The target was a DUF721 domain-containing protein from Gammaproteobacteria.

Target sequence: MSNNKPKSLSELLSSPKSQIGQLAARARAKVALTDHIRKGLAPDLAAELINCTLQDDGTLVIRASSPEWATRLRFDSERLLELGRQRHPGATQVKVKVAHPGY

Starting minibinder sequence: HKQSYSLEEVFKELKEVRYYLKRESDAYPLAHDRRILLQIFRILLEEEEDPVLIARIREIRDELDSQFLKRLKELEKREKERKKQ

All structures and binding effects described here were computed, and only experiments could confirm them.

The first candidate carried R23D, in helix 1 of the binder, and its predicted affinity was about the same as that of the starting design. Neither arginine nor aspartate kept up a contact with the target, which probably explains why reversing the charge mattered so little. Elsewhere, binder E46 lost its salt bridges to target K30 and R63, while binder Q39 came against K30. The starting design remained the running best.

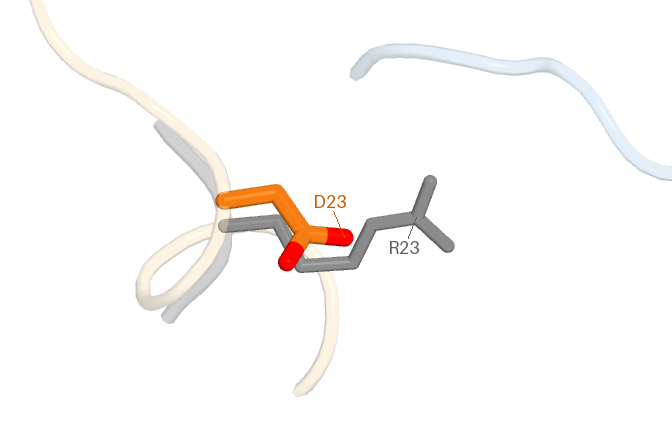
R23D with the old binder laid onto the new pose, the old side chain in gray and the new in orange; target residues, blue in the close-ups, are too distant to appear here. Each close-up shows one of several predicted models, with close polar atoms joined by dashes; some don't hold up in repeat predictions, and the text doesn't count them.

The next candidate combined D33N, L37Y and E47L in helix 2 and was predicted to bind worse. Binder D33 had hydrogen-bonded to both the side chain and the backbone of target S10, and asparagine kept only the side-chain bond. Binder L37 had rested against target L9 and L13, but the larger tyrosine engaged neither. Leucine at 47 could not replace the glutamate's salt bridge to target R26. Any of these losses could have contributed, and the candidate was set aside.

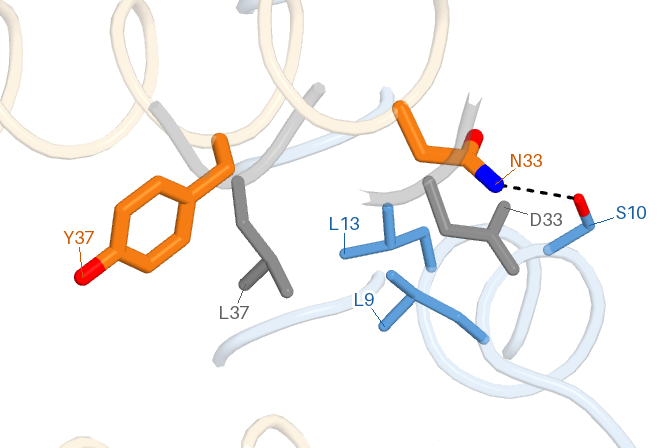
D33N and L37Y beside target L9, S10 and L13.

With L14Y, in helix 1, the modelled interaction got weaker. The leucine had made a hydrophobic contact with target I20, which the tyrosine only grazed. Binder V10 also lost touch with target Q19 and L23, and binder Y20 with target L12. The bulky ring probably fitted poorly and disturbed the seating of the helix, so L14 was kept.

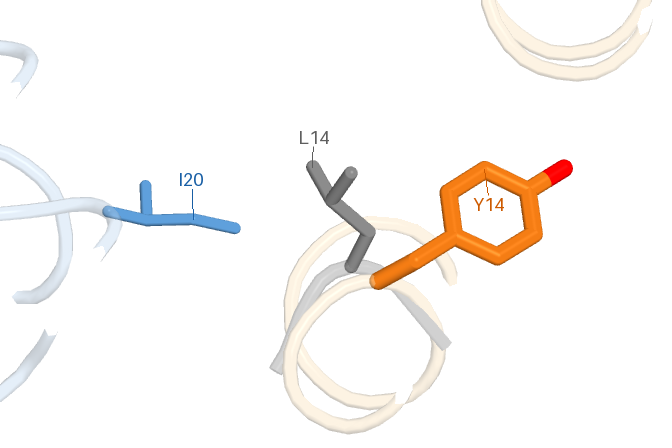
L14Y next to target I20.

Shortening a helix 2 side chain with L45V left predicted affinity essentially unchanged. Neither residue made a lasting contact with the target in this comparison, so there was apparently little to lose. The running best stayed as it was.

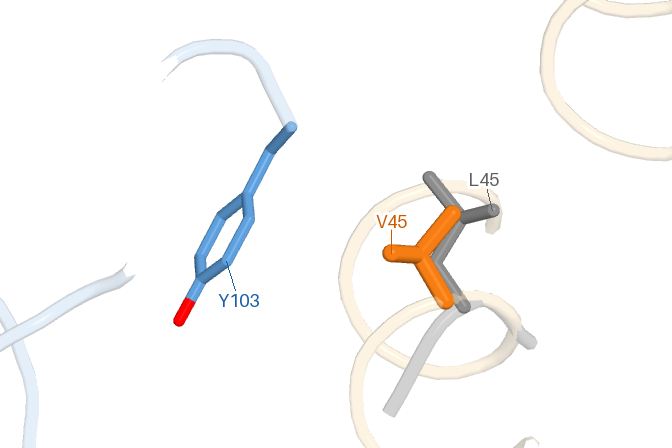
L45V with target Y103.

R61E, in helix 3, was likewise expected to have little effect on affinity. The arginine had donated a hydrogen bond to the backbone of target G102, near the end of the chain, and the glutamate made no contact in its place. That bond therefore seemed dispensable, as bonds at an exposed edge often are when water can replace them. The substitution was not adopted.

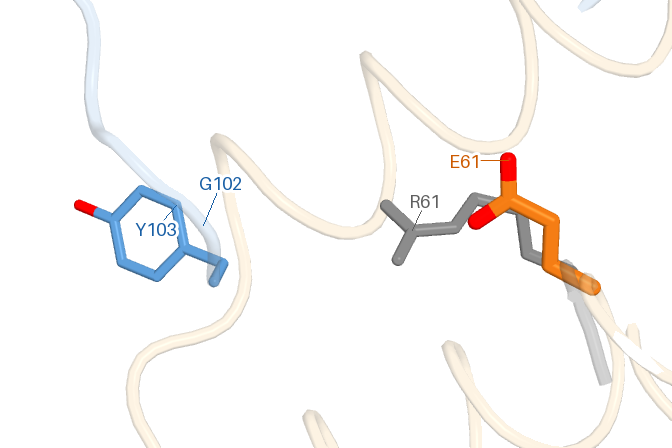
R61E with target G102 and Y103.

The candidate with L30I, in helix 2, was predicted to bind about as well as the running best. The leucine had only brushed target L9, and the isoleucine lost even that, while binder E9 picked up a contact with target Q19. Position 30 appeared marginal to the interface, and the leucine stayed.

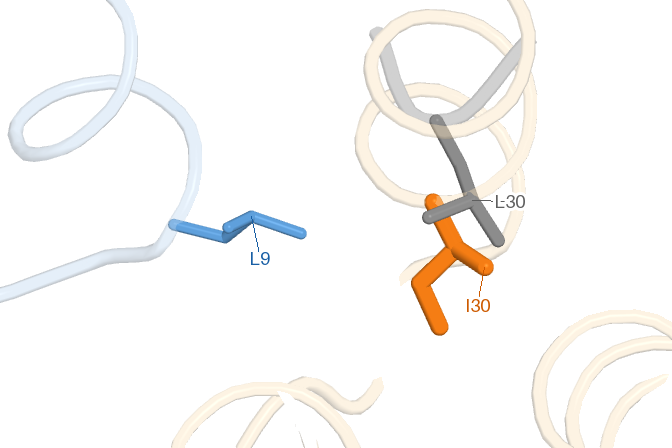
L30I near target L9.

Together, Y20L in helix 1 and P29I and L37V in helix 2 made no appreciable difference to the modelled interaction. Binder Y20 had lain along target P6, K7, S8, L9 and L12 and hydrogen-bonded to the backbone of P6. Leucine gave up the bond but still covered S8, L9 and L12. Position 29 remained at the fringe of target S10, and valine at 37 retained target L13 while losing L9. Smaller aliphatic residues at 20 and 37 apparently preserved enough hydrophobic contact, but none of these substitutions was carried forward.

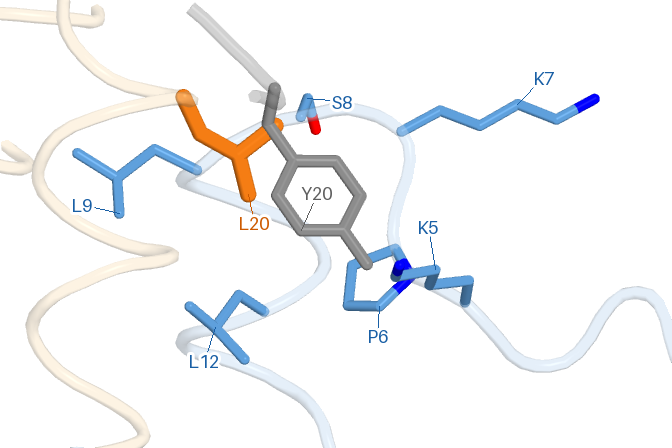
Y20L alongside target K5, P6, K7, S8, L9 and L12.

V10P, in helix 1, was expected to reduce affinity sharply. The valine had sat against target Q19 and L23, whereas the proline scarcely reached Q19. The whole pose shifted: binder L14 left target I20, binder V17 left target L9, and binder Y20 lost its bond to target P6. Proline lacks the amide hydrogen needed for helical hydrogen bonding, so a distorted backbone was a plausible cause of such widespread change. The candidate was discarded.

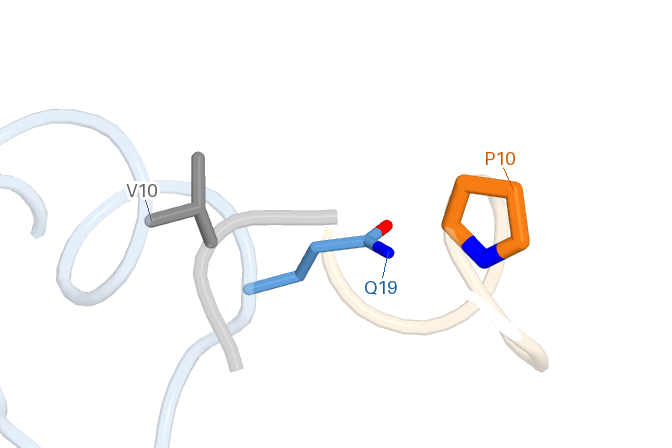
V10P beside target Q19, with the old binder laid onto the new pose.

Predicted affinity was lower for a candidate bearing L37Y, R42T and L44I, all in helix 2. Tyrosine at 37 again failed to take over the leucine's contacts with target L9 and L13. Threonine at 42 removed a positive charge from beside target K30, but also gave up the arginine's contact with target Y103. Isoleucine at 44 fitted more closely against target L23. L37Y had now appeared in two candidates with weaker modelled binding, which made it a suspect, although it was not tested alone. The running best was unchanged.

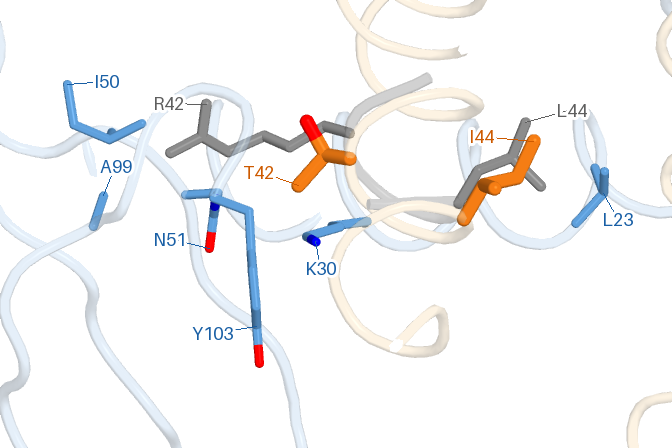
R42T and L44I among target L23, K30, I50, N51, A99 and Y103.

The conservative helix 3 substitution R58K left the modelled interaction about as strong as before. The arginine had only skimmed target G102, while the lysine lay against it and hydrogen-bonded to its backbone. However, binder R61 lost its own bond to G102, and binder E46 lost its salt bridge to target R63. The gains and losses may have cancelled, and the lysine was not retained.

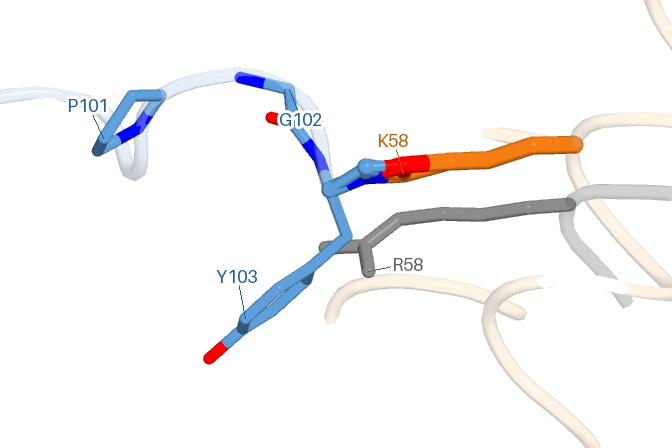
R58K near target P101, G102 and Y103.

A candidate with S6A in the loop before helix 1, V10T in that helix and L45M in helix 2 showed no clear change in predicted affinity. Alanine, like serine, lay only loosely against target Q19. Threonine, similar to valine in shape but more polar, loosened the contacts with target Q19 and L23, while methionine reached target Y103 and added a hydrogen bond involving the backbone. A loss in one region may have offset a gain in another. The starting design was still the running best.

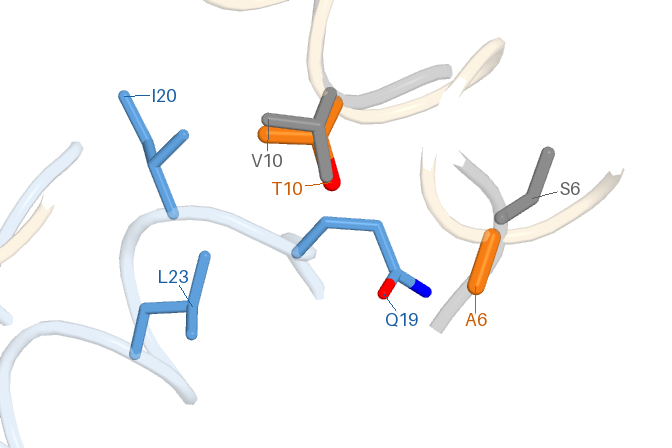
V10T and S6A with target Q19, I20 and L23.

Removing the aromatic ring with Y20A gave a candidate predicted to bind about equally well. Of the tyrosine's broad contact with the target's N-terminal segment, alanine kept only L9. Binder R23, however, now lay against target P6 and hydrogen-bonded to the backbone of K7, perhaps compensating. A residue with extensive contacts could thus be replaceable, though the alanine offered no advantage and was not kept.

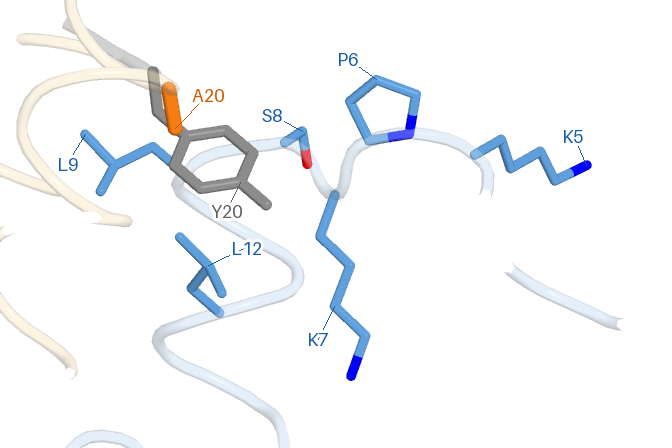
Y20A alongside target K5, P6, K7, S8, L9 and L12.

R58I, in helix 3, was expected to enhance affinity. A glancing contact with target G102 gave way to an equally light one with target Y103, and binder E46 settled more closely against target R63. These small changes did not clearly explain the gain. Since lysine had made no difference here, removing the positive charge or placing a hydrophobic group near Y103 may have helped. This candidate became the running best.

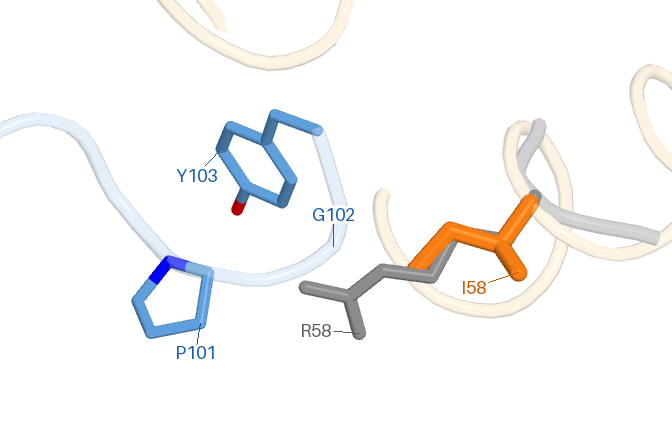
R58I near target P101, G102 and Y103.

Adding D33L, L45I and E46L to helix 2 made the modelled interaction much weaker. Leucine at 33 still touched target L9, S10 and L13 but could not form the aspartate's hydrogen bonds to S10. In the running best, binder L45 rested against target Y103, and binder E46 formed salt bridges with target K30 and R63 and a hydrogen bond with N51. Their replacements kept none of these contacts. Stripping polar partners from both ends of the helix was a likely cause, although the individual effects could not be separated. Only R58I was carried forward.

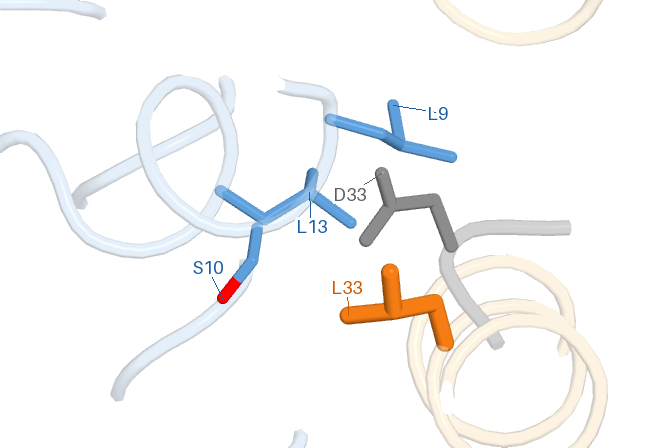
D33L beside target L9, S10 and L13.

With Y19R, in helix 1, predicted affinity stayed close to that of the running best. Neither side chain engaged the target, so this position seemed to lie outside the interface. The tyrosine was retained.

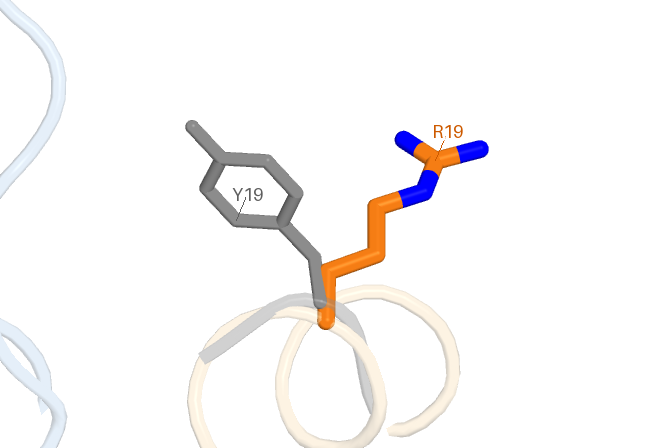
Y19R, with no target residue close enough to be drawn.

The candidate combining Y20L and R23K in helix 1 with Q39I in helix 2 was predicted to bind better. Leucine at 20 lost the tyrosine's hydrogen bond but covered target P6, S8, L9 and L12, and position 23 stayed clear of the target. Binder Q39 had touched target V31, whereas isoleucine met target A27, whose small methyl side chain suits a nonpolar partner. Elsewhere, binder S6 gained a backbone hydrogen bond with target Q19, while binder V10 and L14 lost contacts. Q39I was a plausible contributor, given that Y20L had been part of a neutral combination, but no variant isolated it. All three substitutions joined R58I in the running best.

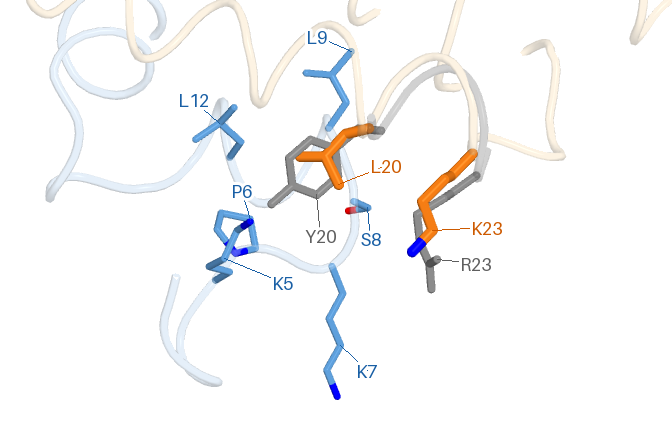
Y20L and R23K with target K5, P6, K7, S8, L9 and L12.

S6K in the N-terminal loop, together with D33A and I39L in helix 2, was expected to reduce affinity. Lysine preserved the backbone hydrogen bond with target Q19, and leucine at 39 reached both target A27 and V31. Alanine at 33, however, lost the hydrogen bonds to target S10 and the contact with L13, keeping only L9. Binder L37 also slipped away from target L9. The contacts pointed to D33A as the likeliest cause, without proving it, and the running best stood.

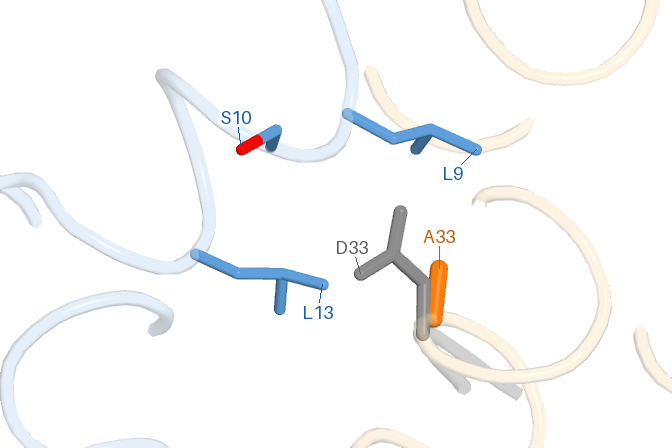
D33A beside target L9, S10 and L13.

The best design overall carried Y20L, R23K, Q39I and R58I. Its predicted affinity was far higher than that of the starting design, and its interface was modelled with confidence.

Final sequence: HKQSYSLEEVFKELKEVRYLLKKESDAYPLAHDRRILLIIFRILLEEEEDPVLIARIIEIRDELDSQFLKRLKELEKREKERKKQ

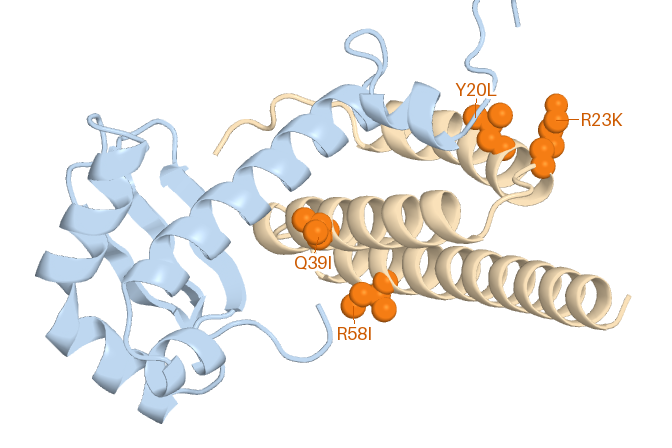
The whole final complex, with the target in pale blue, the binder in pale orange and the side chains that differ from the start as orange spheres.

For this target, the predictions favored a binder with aliphatic side chains facing the helical surface formed by target L9, L12, L13, I20, L23, A24 and A27. Binder V17, L20, I36, L37, I39, I40, I43 and L44 supplied much of that contact, although several were never varied. Position 20 tolerated large and small residues, and isoleucine was preferred to arginine or lysine at 58, near target Y103. Positions 19 and 23 accepted changes of charge.

The favored designs also kept acidic residues around this hydrophobic face: binder D33 at target S10, binder E46 at target K30, R63 and N51, binder E47 at target R26, and the untested binder E13 at the backbone of target Q19 and I20. Every candidate that replaced D33, E46 or E47 was predicted to bind worse, though always with other substitutions present. The predictions argued against giving up those carboxylates, against tyrosine at 14 and probably at 37, and strongly against proline at position 10 in helix 1.